Side-chain edits in a minibinder against a carrier domain-containing protein

Target, a carrier domain-containing protein from Promicromonosporaceae: MPTSSPRLPPADLGTPEIVRSITDVVLEIPADLPHDARFDDHDVDSLVLAEAAVVVTRLYGVEVHEWELRDAGTLQGVADVVRERVAAHRAGR

Starting binder, 94 residues: SKKEEIEEIKWNLKAMIFVLKAYLGDKFKKVEEILEEFVEDLEGGKITKDVLEKVQKKFEKALEKGDLPDKKERKRIIKFIEKRFKKLIELLNQ

Computed backbone of the complex, before any changes:
């Protein structure tokens, strides 16, 4: 039976699913933030992105760092980083 | 169940330590050691609201003693911590 914990890995690697996995946990990122909105323009700072990186690393089983998410600049960019990293991991990298 | 709630609380405390470590780096090293020891002490004991409030105060005092960023960033980190501890207390009270 599923537990009450939302920590199960998402099956879908689409941008909406990856973003939802982050916004469900990272309280400072609104669920309705446009995926092309710049973090710099929306009070998503390094502390918030550090938590996002921890969430992604633990949920998807890949190593992602805050500076990589900051360089990505938007939720769409974050999803692209996560997707590429998961694909490389599944390929044995 | 109550056991699952306690394990979720412990998971969240460790996650918060990981986030602060990643964010603060070497500035957090001394504080990290203290907090990890405190969390390990909780794993065998009972977690109550009073215990969580003491842990929160220990986090906040450690951040005040540390060589942290300016006053604005310290308030930002404390607010981050306060939100998470409020959630933990809510989980405990279920």
């Amino acid at each position: 039976m599923p537990t009450s914990s939302p920590r199960l890995p998402p099956a879908d690697l689409g941008t909406p699913e990856i973003v939802r996995s982050i916004t469900d946990v990272v309280l400072e990122i609104p669920a309705d933030l446009p995926h092309d909105a710049r973090f710099d323009d929306h009070d998503v700072d390094s502390l918030v992105l550090a938590e996002a990186a921890v969430v992604v690393t633990r949920l998807y089983g890949v190593e992602v760092h805050e500076w990589e998410l900051r360089d990505a600049g938007t939720l769409q960019g974050v999803a692209d980083v996560v997707r590429e990293r998961v694909a490389a991991h599944r390929a044995g990298r | 169940s109550k056991k699952e709630e306690i394990e979720e609380i412990k998971w969240n405390l460790k996650a918060m330590i990981f986030v602060l470590k990643a964010y603060l780096g070497d500035k957090f090293k001394k504080v990290e050691e203290i907090l990890e020891e405190f969390v390990e002490d909780l794993e065998g004991g009972k977690i109550t609201k009073d215990v969580l409030e003491k842990v929160q105060k220990k986090f906040e005092k450690a951040l005040e003693k540390g060589d942290l960023p300016d006053k604005k960033e310290r308030k930002r980190i404390i607010k981050f911590i306060e939100k998470r501890f409020k959630k933990l207390i809510e989980l405990l009270n279920q």

The site is a largely helical face of the target, where nonpolar L47, A50 and V54 lie among charged E51 and R58, with loop residues L27, E28 and D45 alongside. The binder meets it through helix 1 (W11, V19, Y23) and helix 4 (R76, F80, K83, R84). All structures and outcomes here come from computer prediction, and none is measured. Each mutant is made from and compared with the working design, the best so far, and every edit is to the binder.

1. F80E scores below the working design. In helix 4, F80 rests against the target's L47 and E51, whereas the mutant cannot be placed reliably. Glutamate plausibly gives poorer cover for the leucine and repels E51.

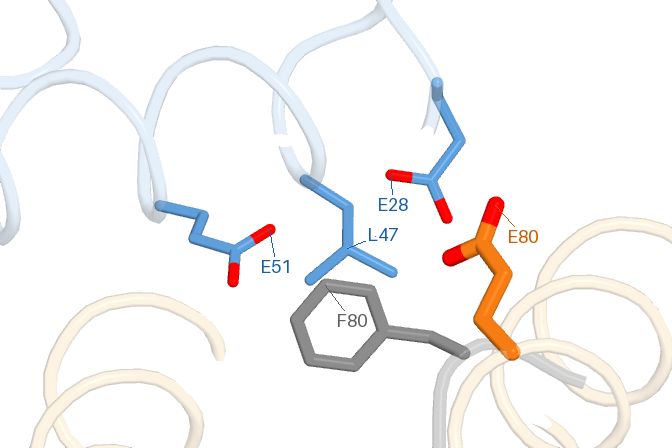
F80E overlaid on the earlier pose, with the old side chain gray, the new one orange and target residues E28, L47 and E51 blue. In every panel, a dashed line is a polar contact in that particular model; the discussion ignores those that don't recur across predictions.

2. K83H also scores lower. The helix 4 lysine lies along the target's L27 and forms a salt bridge with E28. The mutant's pose is uncertain, but histidine, shorter and mostly uncharged, would be unlikely to keep that bridge.

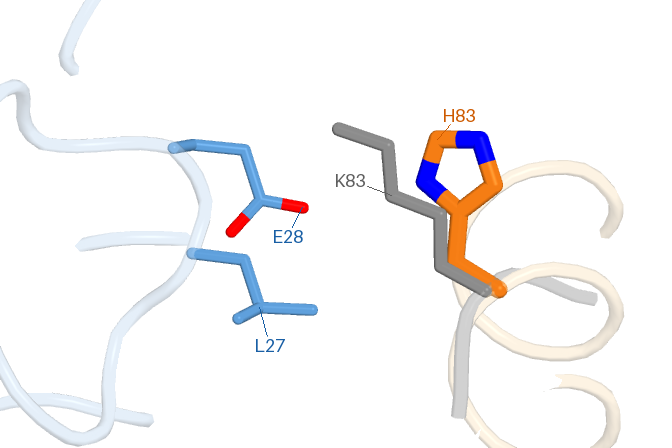
K83H overlaid on the earlier pose, beside target L27 and E28.

3. N12D + F80N falls below the working design. N12, in helix 1, has no stable partner on the target, while F80N removes the ring that covers L47. With two edits and no dependable pose, neither can be singled out.

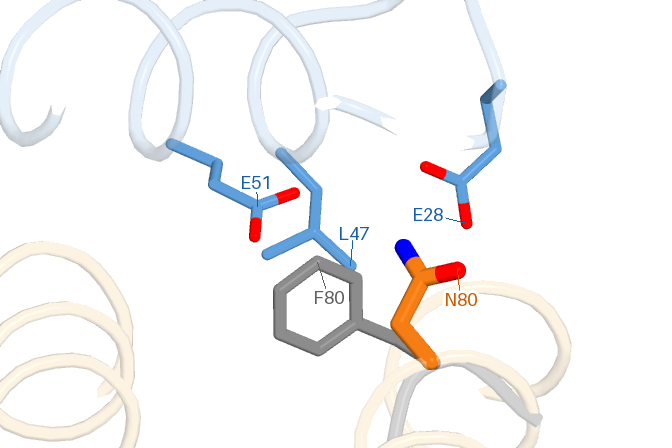
F80N overlaid on the earlier pose, near target E28, L47 and E51.

4. F18Y + F80N scores below it as well, again without a settled pose. F18, in helix 1, only grazes the target's V54 and R58, and tyrosine adds a hydroxyl there. The lost ring at position 80, shared with the previous mutant, is a likely but unproven cause.

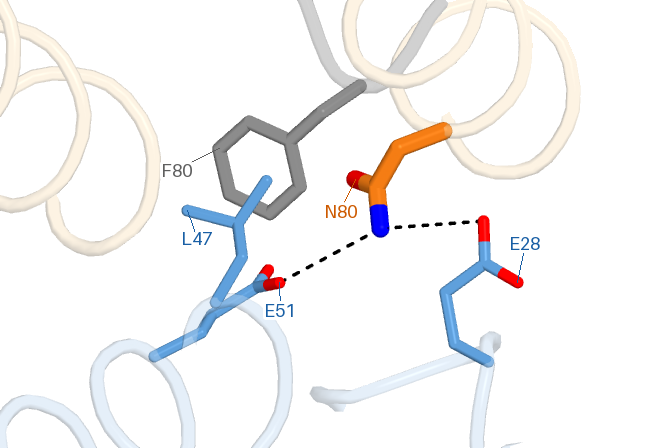
F80N with target E28, L47 and E51.

5. R76K scores lower despite preserving the charge. In helix 4, R76 pairs with the target's D45 and leans on L47. The mutant has no trustworthy placement, so it is only an inference that arginine's reach and broad guanidinium group matter.

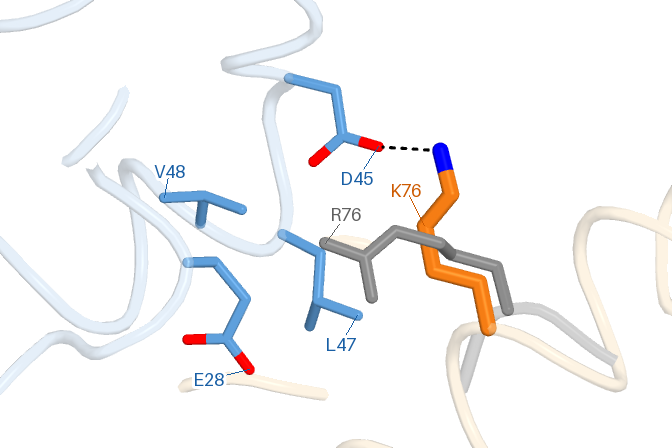
R76K among target E28, D45, L47 and V48.

6. F80N + R84M comes in below the working design, with its binding geometry unresolved. R84, in helix 4, contacts the target's L27 and bridges to both E28 and E51. Methionine could supply the nonpolar contact but neither bridge, although its effect cannot be separated from that of F80N.

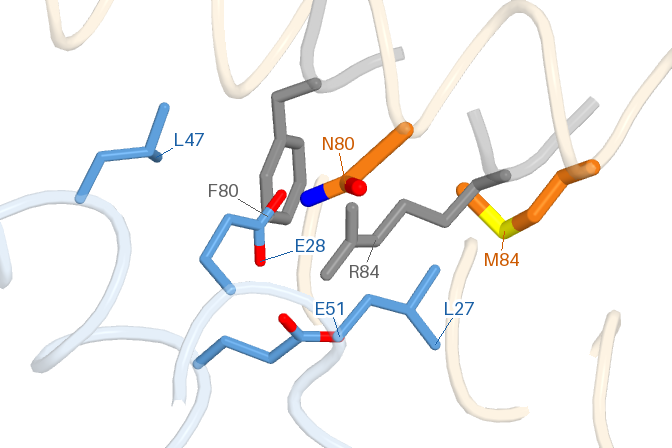
F80N + R84M overlaid on the earlier pose, with target L27, E28, L47 and E51.

7. With Y23M, the design scores lower. The helix 1 tyrosine sits against the target's S46 and L47, and the mutant finds no definite pose. A flexible methionine may be a poor substitute for a flat, rigid ring.

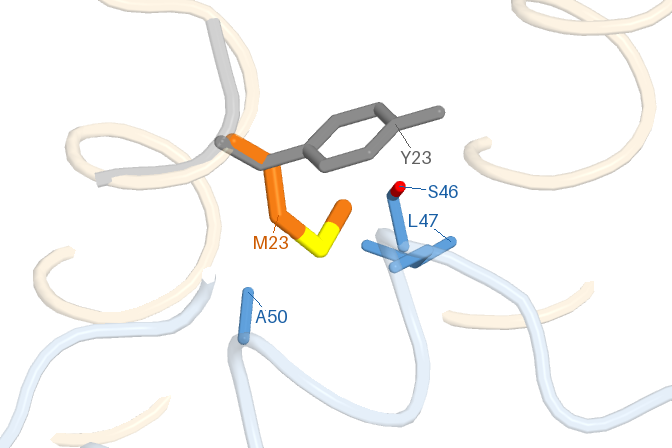
Y23M overlaid on the earlier pose, by target S46, L47 and A50.

8. V19K + F80Y scores below the working design and cannot be positioned with confidence. V19, in helix 1, fits against the target's A50, E51 and V54. Lysine would bring a charge to this mostly nonpolar patch, and tyrosine a hydroxyl near L47 and E51, so either edit could be responsible.

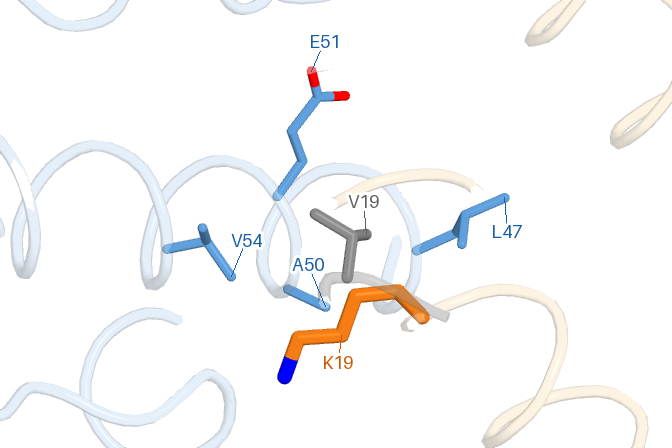
V19K facing target L47, A50, E51 and V54.

9. Y23L likewise scores lower and leaves the pose in doubt. Since neither leucine nor methionine replaces tyrosine successfully, hydrophobicity alone seems insufficient beside the target's S46 and L47. The ring, the hydroxyl or both may contribute.

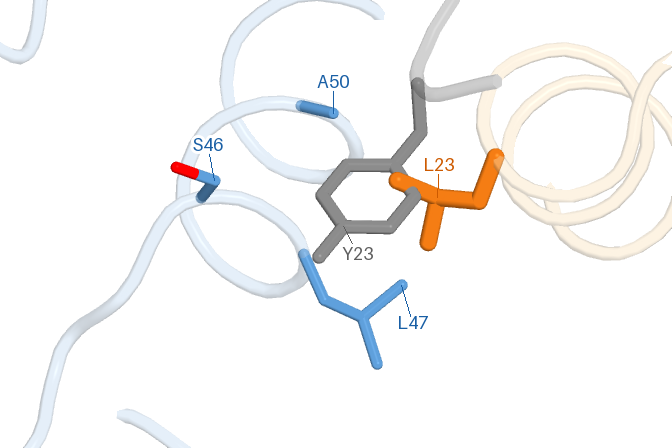
Y23L with target S46, L47 and A50.

10. N12R scores far above the working design and is carried forward. Where asparagine makes no lasting contact, arginine forms a salt bridge with the target's D24 and a hydrogen bond to its backbone, probably anchoring this end of helix 1. The binder's W11 also gains contact with target V25, and its E8 pairs with target R7, though E8 comes close to the like charge of D24.

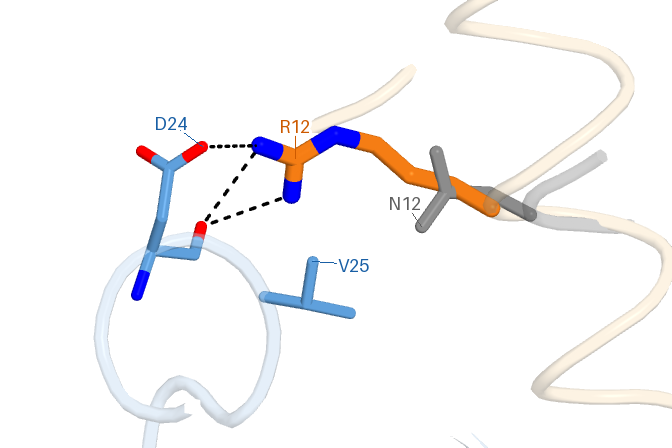
N12R by target D24 and V25, with the old binder overlaid on the new pose.

11. W11F scores above the new working design and is kept. Tryptophan contacts the target's P6, V25, V55 and R58, with a backbone hydrogen bond to R58. Phenylalanine gives up P6 and that bond but adds R7 and L59, suggesting that the smaller ring fits this hollow better. The binder's K14 now lies against target R58 despite their like charges, and its E8 no longer crowds D24. The gain comes even though R12 loses its salt bridge and Y23 a hydrogen bond to target S46.

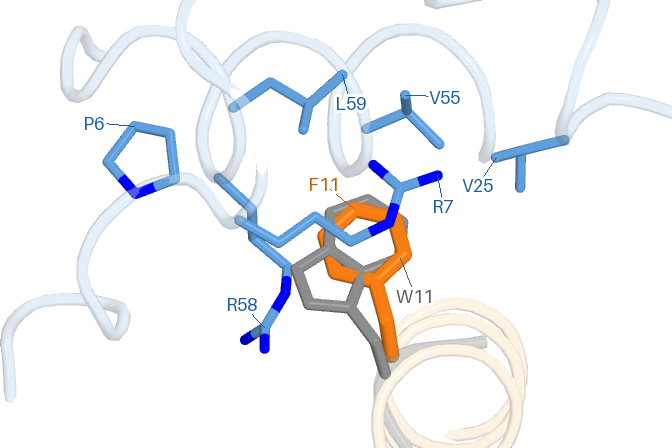
W11F among target P6, R7, V25, V55, R58 and L59.

12. F18W scores about level with the working design and is not adopted. Phenylalanine touches the target's V54, and tryptophan extends to R58 as well. The added bulk and contact bring no evident predicted benefit.

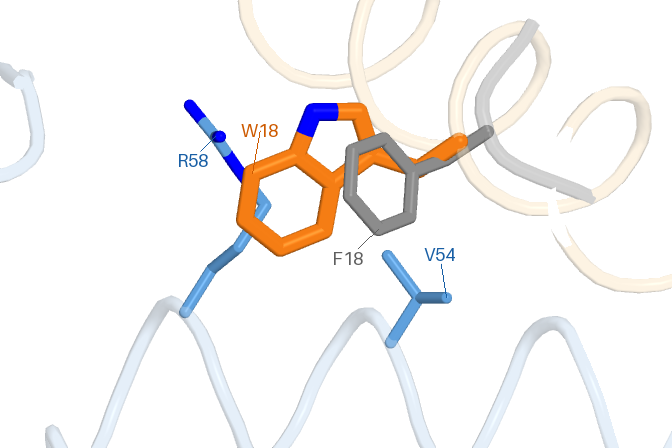
F18W beside target V54 and R58.

13. R76V drops far below the working design. Valine cannot form the salt bridge to the target's D45 and only brushes L47, while the binder's R84 loses contact with target L27. Together with R76K, this suggests that the position needs arginine's shape as well as its charge.

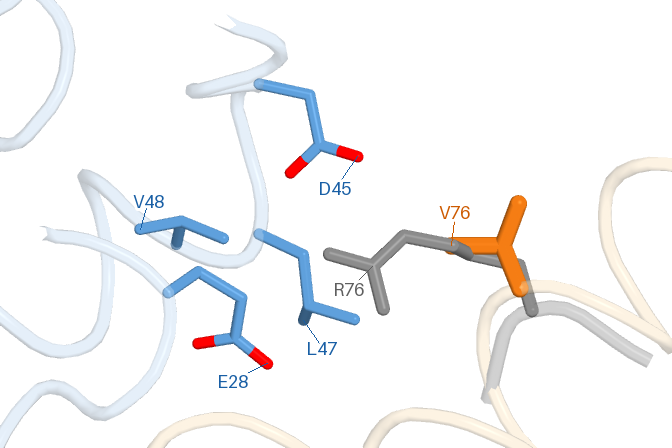
R76V with target E28, D45, L47 and V48.

14. F11M also scores far lower. Of the ring's partners on the target (R7, V25, V55, R58 and L59), methionine keeps only V25. The binder's E8 loses its bridge to R7, and its K14 leaves R58. An aromatic ring apparently holds this region together as a flexible chain does not.

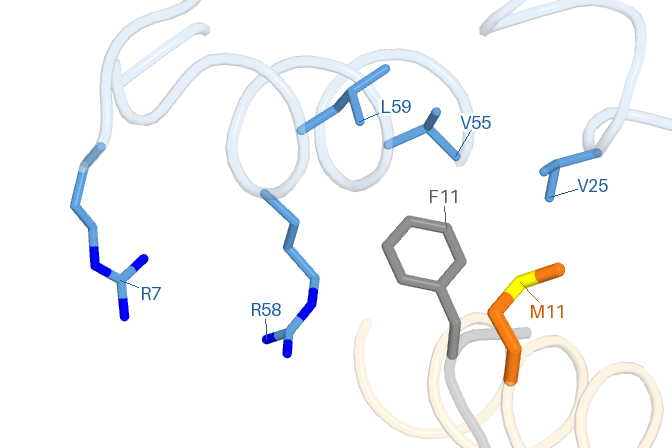
F11M amid target R7, V25, V55, R58 and L59.

15. F11I + R12K scores far below the working design. The pose shifts, isoleucine scarcely reaches the target's R58, and lysine keeps neither arginine's hydrogen bond to the D24 backbone nor its contact with V25. The binder's E8 and K14 lose their partners, while Y23 regains contact with target S46. Both edits shed interactions, so their shares of the loss are unknown.

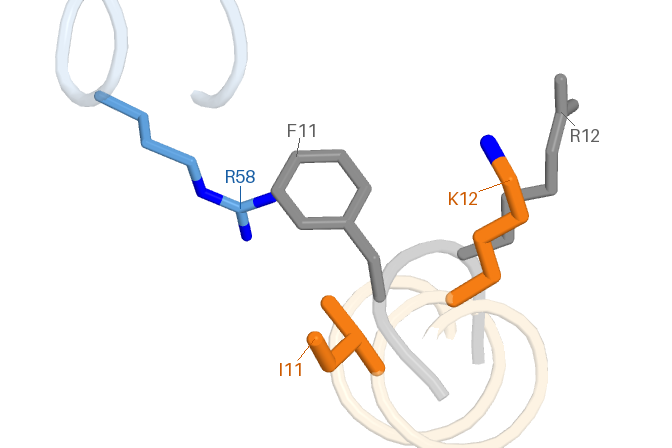
F11I + R12K near target R58, with the old binder overlaid on the new pose.

16. A15V + F18D scores above the working design and is retained. In helix 1, A15 hardly meets the target's V54, whereas valine fills the space against E51, V54 and V55. D18 keeps the V54 contact and adds a salt bridge to target R58. The binder's K14 no longer has its charge close to R58, and F11 loses contact with V25. Both closer packing and charge pairing could help, but neither edit is tested alone.

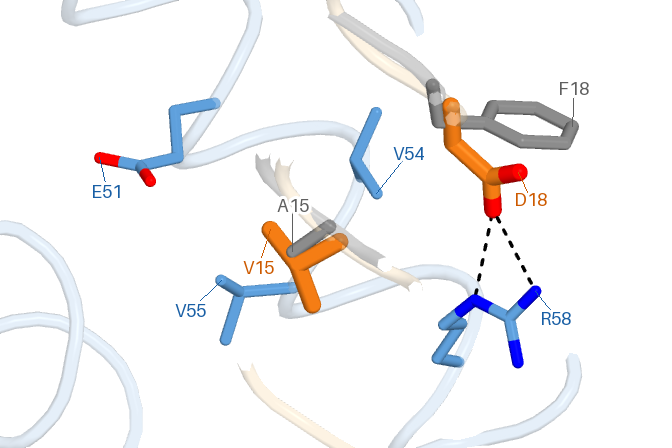
A15V + F18D against target E51, V54, V55 and R58.

The best design overall carries W11F + N12R + A15V + F18D, scores far above the start and has a confidently predicted interface.

Final binder: SKKEEIEEIKFRLKVMIDVLKAYLGDKFKKVEEILEEFVEDLEGGKITKDVLEKVQKKFEKALEKGDLPDKKERKRIIKFIEKRFKKLIELLNQ

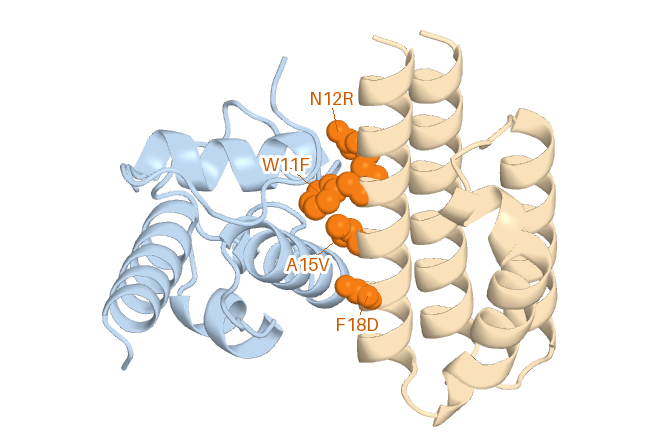
The whole final complex, with the target pale blue, the binder pale orange and side chains that differ from the start as orange spheres.

For this target, the predictions favor a nonpolar core with charged partners around it. On binder helix 1, they favor phenylalanine at 11, against the target's R58 and L59, and arginine at 12, reaching the backbone of D24. Valines at 15 and 19 cover the surface around target V54, and aspartate at 18 pairs with R58, although the evidence for 15 and 18 is joint. Tyrosine at 23 and, on helix 4, phenylalanine at 80 cover target L47. Helix 4 also supplies long, positive side chains for the target's acidic residues and L27: R76 meets D45, R84 meets E28 and E51, and K83 and K87 lie along L27.

The predictions argue against replacing the rings at 11 and 23 with aliphatic side chains, putting an acid at 80, or shortening the basic residues at 76 and 83, even by exchanging arginine for lysine. A larger ring offers no predicted advantage at 11 or 18.